User: What is the target?

Model: It is an Immunity protein 63 domain-containing protein from Neisseriaceae, possibly just one domain of it.

User: Here are the sequences.

Target: MIDINKFKKNGISDSEIQDVLSIKPEDFTIIKLISPCIIHDEIVIGYDCTYPIIVKLEGIFIHEEHNYRFVNSNTMSFLNCLAKYSEYCSNIVNYENNDELFILKIVKNYIEEMKNYDPKAFSNAQCYWAIIAQQMIDGNL

Starting 68-residue minibinder: MSPEVRARIDELDAERRALVARGENAIPVVEEMLEVLKVYKKKHPGDPEAIYVMRMVHYLLDEARAAA

Predicted complex (target, then binder):
Amino acid sequence: MIDINKFKKNGISDSEIQDVLSIKPEDFTIIKLISPCIIHDEIVIGYDCTYPIIVKLEGIFIHEEHNYRFVNSNTMSFLNCLAKYSEYCSNIVNYENNDELFILKIVKNYIEEMKNYDPKAFSNAQCYWAIIAQQMIDGNL
Amino acid sequence: MSPEVRARIDELDAERRALVARGENAIPVVEEMLEVLKVYKKKHPGDPEAIYVMRMVHYLLDEARAAA
């Protein structure tokens, strides 16, 4: 289905290719994963709303309307951060009636776990996960 | 997501589109959409529809700020 020569022409390692090819369709709420495919000459692995998540040699990016925003250093780090966000969503329902300071502590703990998976994903405020983390902290996500 | 919150978000989105069509600042309306969702999320923290809509509203806010 997907042409592995596209990966090789872009210099993507055999290990990274295998991680990408292991992705199965799954809805993680903020991001919907798809079976990897080539769309407009890009390797697409998912979407945040209408914006594709793409695999490049330099890492994982989201193709927004006028720019590419850095998401993660590699596919496995992306999947780990996404799974941690999903875990947060499942867990937070148990704390519906807790005070806001307690909820914020839980939110910050999940963000720290994501940072441990991929510190580069939080290296500046314009990184995708840094934006998501701030929205979580603000109570807006 | 509750039908009441969905209807309010739809109403605000219609107001946003009207402001954009007139070349007017939509930021306050988009901020109100986010506030409605934030209040709802406190009562329903794991609602997948609300989370998805919040992501869309954040993109709408970026768009409104770029136009201002």

Where is the site?

Model: It spans target helices, strands and loops, including the C-terminal tail. The binder faces it with helices 2 and 3 and their connecting loop. All structures and outcomes here are model predictions, and none is an experimental result.

User: Starting with binder helix 3, what's the likely effect of H58→A?

Model: Likely a large loss in binding. H58 rests against target Q135 and N140 and hydrogen-bonds to the N140 backbone. Alanine's methyl cannot make that bond, which may explain why the candidate has no reliable pose.

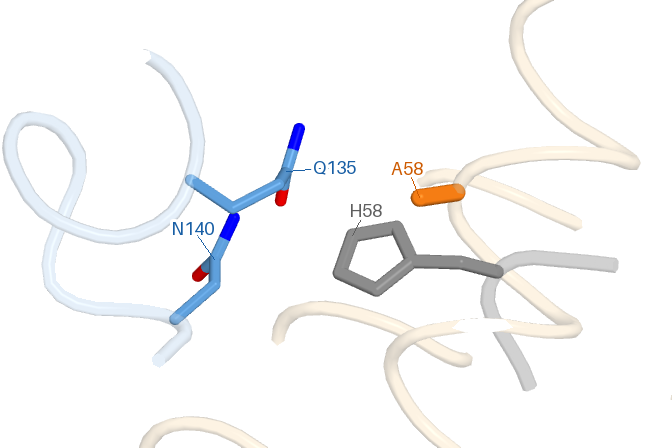
H58→A beside target Q135 and N140, with the old side chain gray, the new one orange and target residues blue. The close-ups each come from a single predicted structure, whose polar contacts are dashed; the text follows the consensus of the predictions, so the two can differ.

User: Does R55→I give the target a stronger partner?

Model: No, a far weaker one is predicted. On helix 3, R55 lies against target I30, I132 and L141, forms a salt bridge with D48 and hydrogen-bonds to Q135. Isoleucine lacks both reach and charge, and its placement is uncertain.

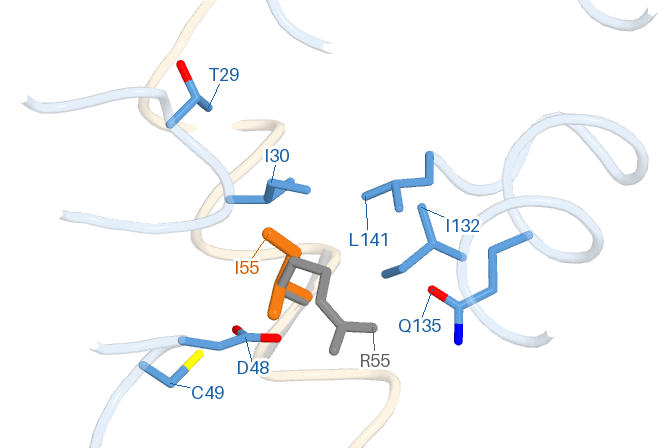
R55→I overlaid on the earlier pose, near target I30, D48, I132 and L141.

User: Would K41→P, P45→A and H58→M together be an upgrade?

Model: No, a predicted downgrade. Proline in helix 2 loses K41's hydrogen bond to the target L141 backbone, A45 in the loop only grazes the target, and M58 keeps Q135 but loses N140. The binder shifts, gaining contact with target I30 but losing links to D138 and E100. No single mutation can be blamed.

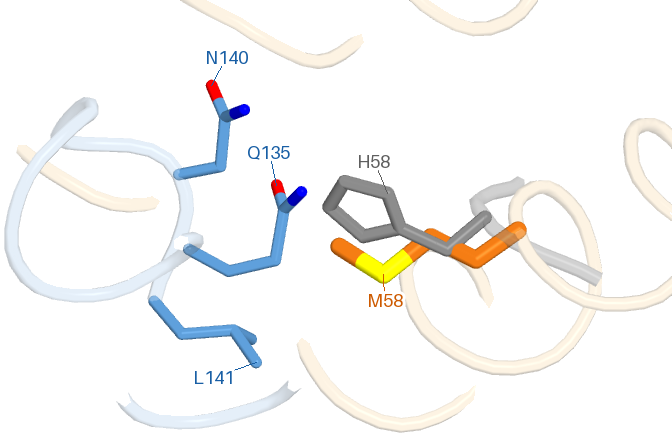
H58→M beside target Q135, N140 and L141.

User: Is R55→K predicted to be the better binder?

Model: No, predicted comparable. Lysine keeps the salt bridge to target D48 and the packing against I30, I132 and L141. The Q135 hydrogen bond goes, as does binder M54's contact with L141, so both seem dispensable. The starting design remains the current lead.

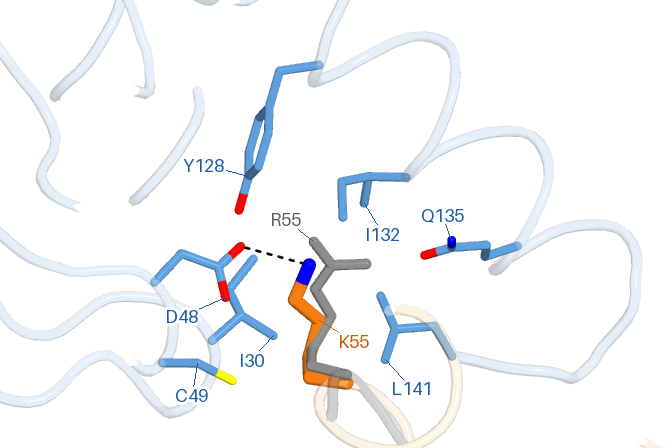
R55→K among target I30, D48, I132, Q135 and L141.

User: What's the likely effect of K38→R, P48→L and R55→K together?

Model: Likely a gain in binding, and all three carry forward. R38 on helix 2 stays against target G139 but loses the D138 backbone bond. L48 on helix 3 brushes target T29 and C89, K55 holds the salt bridge, and binder P45 gains target V93. R55→K alone is neutral, so the other mutations probably contribute, though neither is isolated.

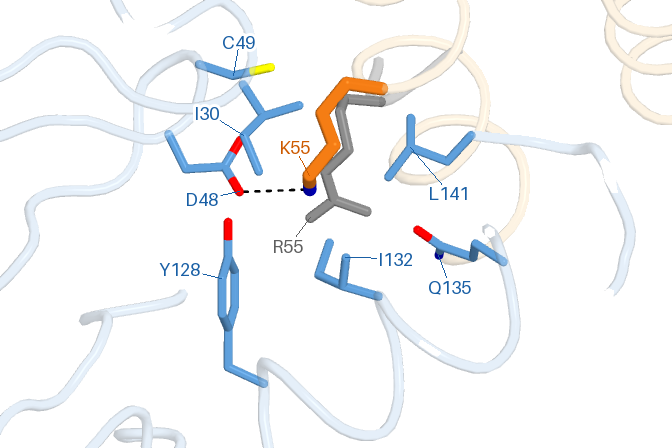
R55→K with target I30, D48, I132 and L141.

User: Does P45→E make a stronger partner than this new lead?

Model: No, a much weaker one is expected, with no dependable pose. The loop's P45 nestles against target I92, V93 and E96. Glutamate would put negative charge beside hydrophobic and acidic residues, and may loosen the loop.

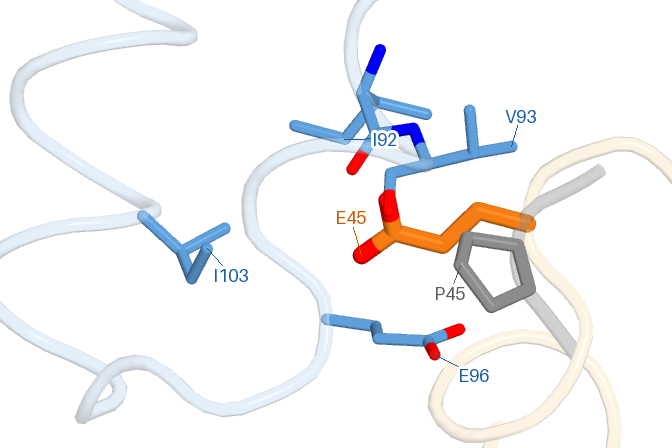
P45→E overlaid on the earlier pose, near target I92, V93 and E96.

User: Would L34→N be an upgrade?

Model: No, a steep predicted downgrade, and the docking becomes uncertain. L34 on helix 2 only skims target N140 in the current lead, so contacts hardly explain this. Leucine may help support the binder's own helices.

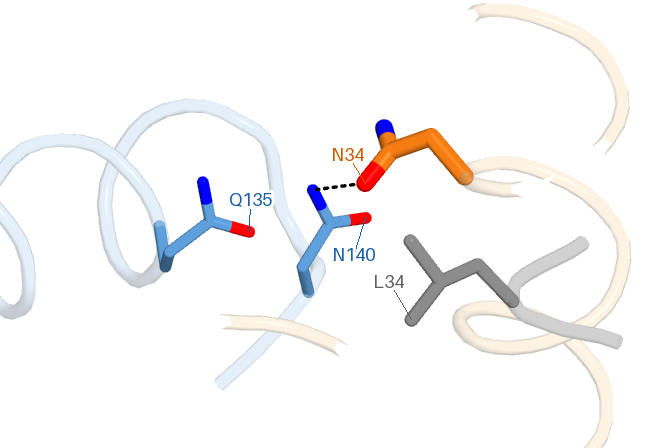
L34→N beside target Q135 and N140.

User: Is K55→Y predicted to bind better?

Model: No, predicted far worse, with no settled pose. Tyrosine gives up the salt bridge to target D48, and its ring may fit poorly among I30, I132 and L141. As with isoleucine, hydrophobic bulk seems insufficient.

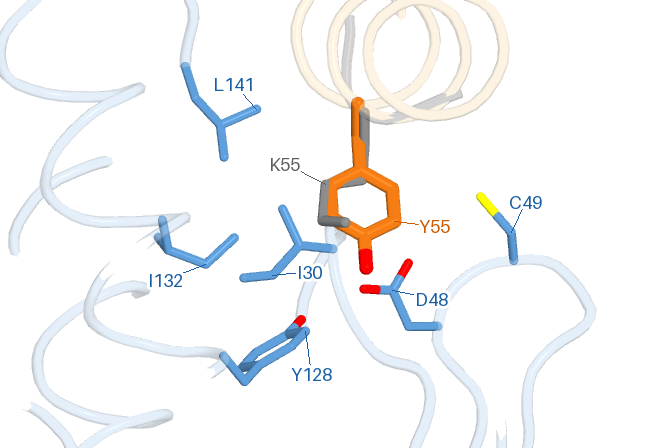
K55→Y overlaid on the earlier pose, near target I30, D48, I132 and L141.

User: What's the likely effect of R38→N, P45→Y and H58→Q?

Model: Likely a large loss. These disturb contacts with target G139, the I92/V93/E96 patch and Q135/N140 at once. No trustworthy pose emerges, and their effects cannot be separated.

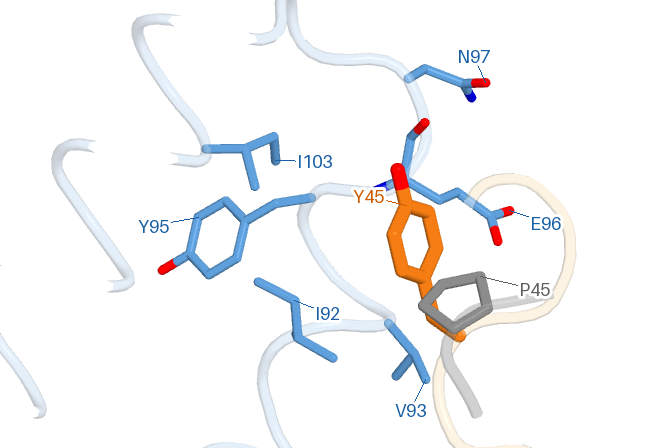
P45→Y overlaid on the earlier pose, near target I92, V93 and E96.

User: Do P45→L, H58→K and Y59→F make a stronger partner?

Model: No, a far weaker one is predicted, without a credible pose. Y59 on helix 3 lies against target D48, C49 and Y51 and hydrogen-bonds to D48. Phenylalanine lacks the hydroxyl for that, but losing the loop proline or the histidine could matter as much.

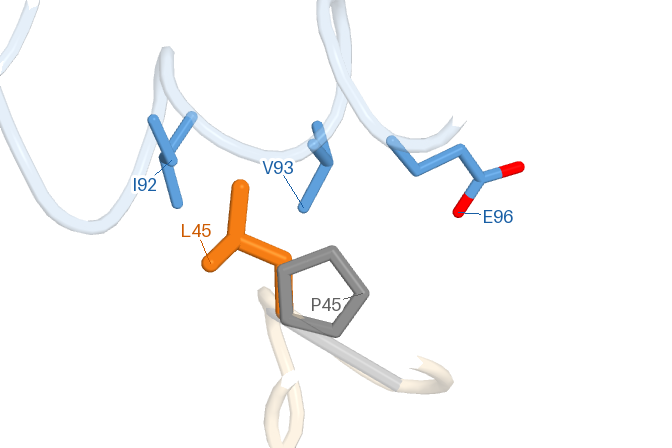
P45→L overlaid on the earlier pose, near target I92, V93 and E96.

User: Would G46→Y, K55→Y and H58→T be an upgrade?

Model: No, a severe predicted downgrade, with unreliable placement. G46 in the loop just grazes target V93, while K55 and H58 bond to target D48 and N140. K55→Y is very damaging alone, so this says little about the other two.

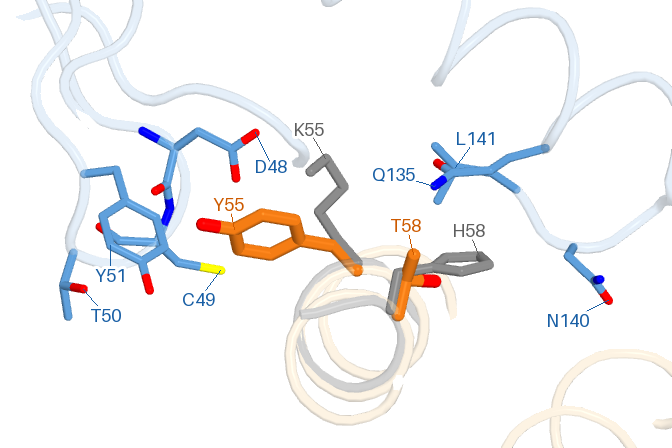
K55→Y and H58→T overlaid on the earlier pose, near target D48, Q135 and N140.

User: Is H58→N predicted to bind better?

Model: Yes, predicted better, and it joins the current lead. Asparagine keeps the hydrogen bond to the target N140 backbone and the contact with Q135, while packing less against N140. Binder I51 and K55 also lose packing against target C89 and D48, respectively. A compact amide may make the bond more comfortably, though the contacts don't explain the gain.

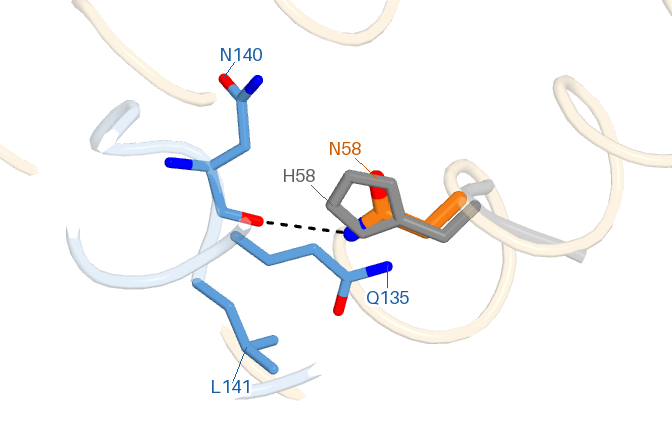
H58→N beside target Q135, N140 and L141.

User: What's the likely effect of L34→I?

Model: Likely a large loss, with no clear pose. L34 now sits against target N140. Isoleucine is equally hydrophobic but branches nearer the backbone. Given the asparagine result too, leucine's shape or its preference for helices probably matters.

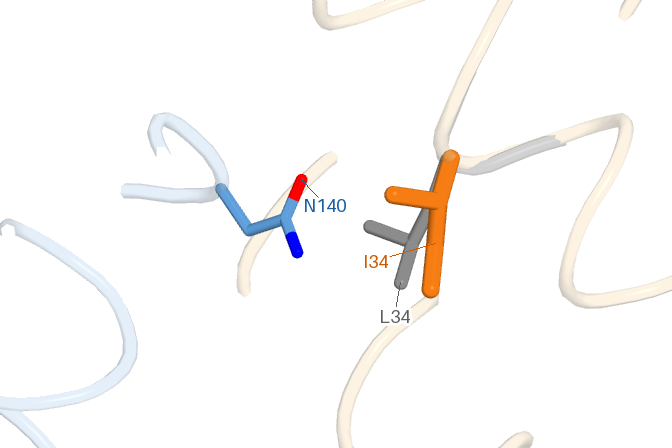
L34→I overlaid on the earlier pose, near target N140.

User: Does Y52→R give the target a stronger partner?

Model: Yes, a stronger one is predicted, and this becomes the current lead. Y52 on helix 3 has only slight contact with target T29. Arginine lies against T29 and reaches D27 for a salt bridge, plausibly the source of the gain. Binder K55 also regains packing against target D48.

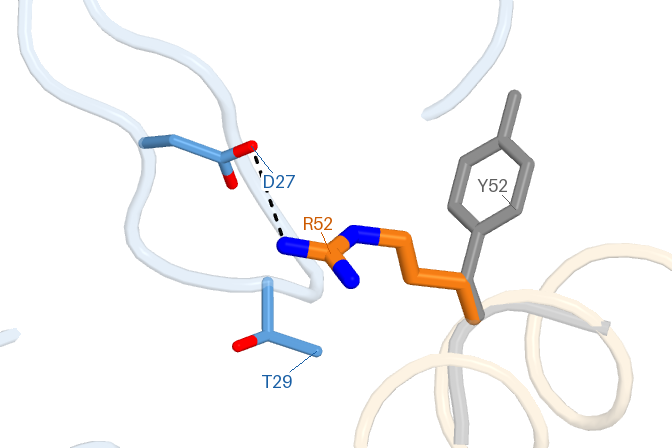
Y52→R beside target D27 and T29.

User: Would R38→S be an upgrade?

Model: No, a major predicted downgrade, leaving the pose in doubt. R38 lies against target G139, as the original lysine does. Serine is probably too short to cover that spot, and it lacks their charge.

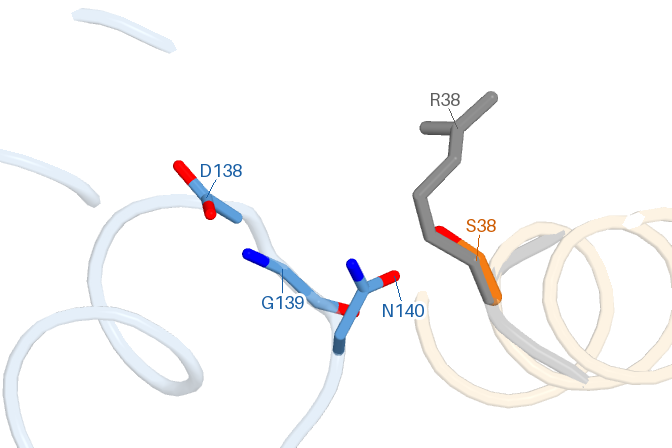
R38→S overlaid on the earlier pose, near target D138, G139 and N140.

User: Is K43→A predicted to bind better?

Model: No, predicted comparable. K43 on helix 2 has no lasting target contact, and alanine merely brushes target E96, so little is at stake.

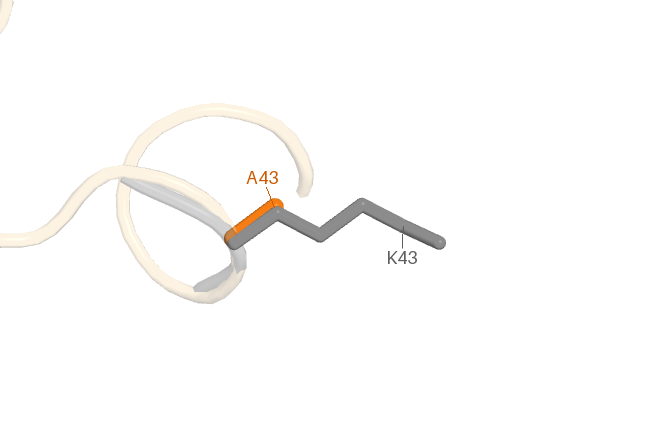
K43→A, with no target residue close enough to draw.

User: What's the likely effect of K43→R?

Model: Likely no real change. Arginine doesn't engage the target steadily either, though binder P45 picks up target I92. The current lead keeps K43.

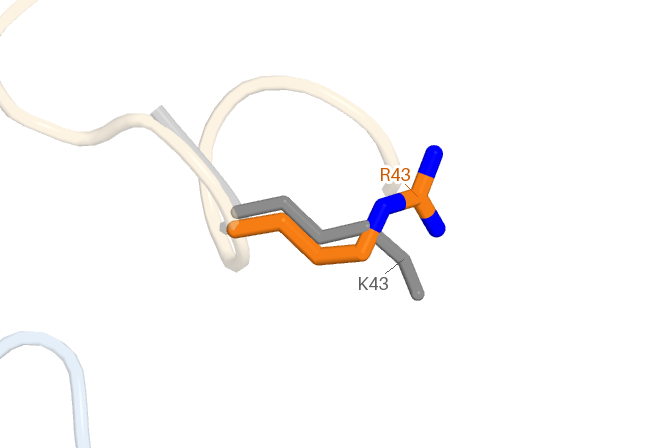
K43→R, with no target residue near enough to show.

User: Does I51→Y make a stronger partner?

Model: No, an equivalent one is predicted, so I51 stays. This helix 3 position trades target T29 for Y88, C89 and L141. Binder K41 gains a hydrogen bond to target Y88, and binder E63 no longer sits close to the like-charged target E65. Why these apparent benefits don't add up to a gain is unclear.

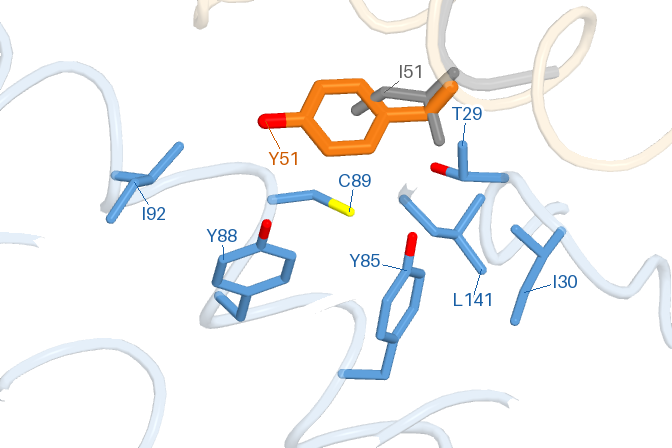
I51→Y among target T29, Y88, C89 and L141.

User: Would G46→L, L48→H and I51→R be an upgrade?

Model: No, a large predicted downgrade, with no convincing pose. G46 and L48 touch the target only lightly, and I51 rests on target T29. Losing the loop glycine could strain the turn, or polar residues could sit poorly near target C89 and L141, but no cause is isolated.

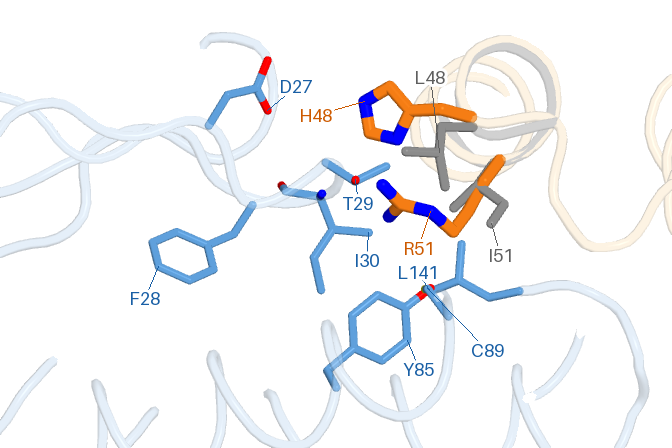
I51→R and L48→H overlaid on the earlier pose, near target T29, C89 and L141.

User: Which design is best overall?

Model: The one carrying K38→R, P48→L, Y52→R, R55→K and H58→N. It is predicted to bind far better than the start, with a confidently modelled interface.

Final sequence: MSPEVRARIDELDAERRALVARGENAIPVVEEMLEVLRVYKKKHPGDLEAIRVMKMVNYLLDEARAAA

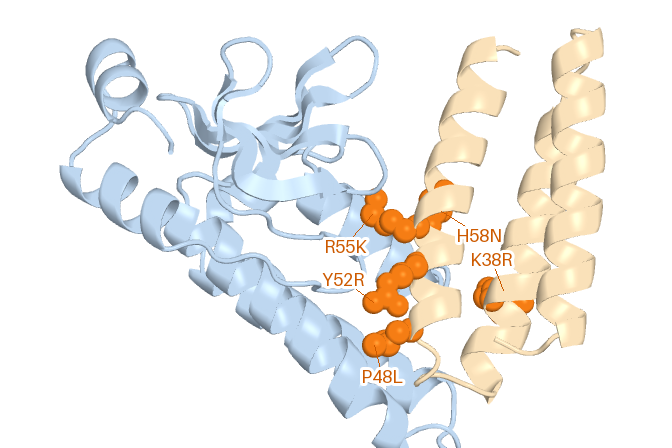
The final complex, with the target pale blue, the binder pale orange and side chains that differ from the start as orange spheres.

User: What does this target want from a binder?

Model: On helix 3, the predictions favor lysine or arginine at 55, lying along target I30, I132 and L141 and pairing with D48. They also favor arginine at 52 for target D27, and a compact hydrogen-bond donor at 58, best asparagine, for the target N140 backbone.

Elsewhere they favor leucine at 34, a long basic residue at 38 over target G139, and proline at 45 against target V93 and E96. Binder K42, M54 and Y59 contact target E100, L141 and D48, respectively, but none is tested alone. Position 43 is tolerant, and 51 accepts isoleucine or tyrosine.

The predictions argue against uncharged bulk at 55, alanine at 58, serine at 38, glutamate at 45, and asparagine or even isoleucine at 34.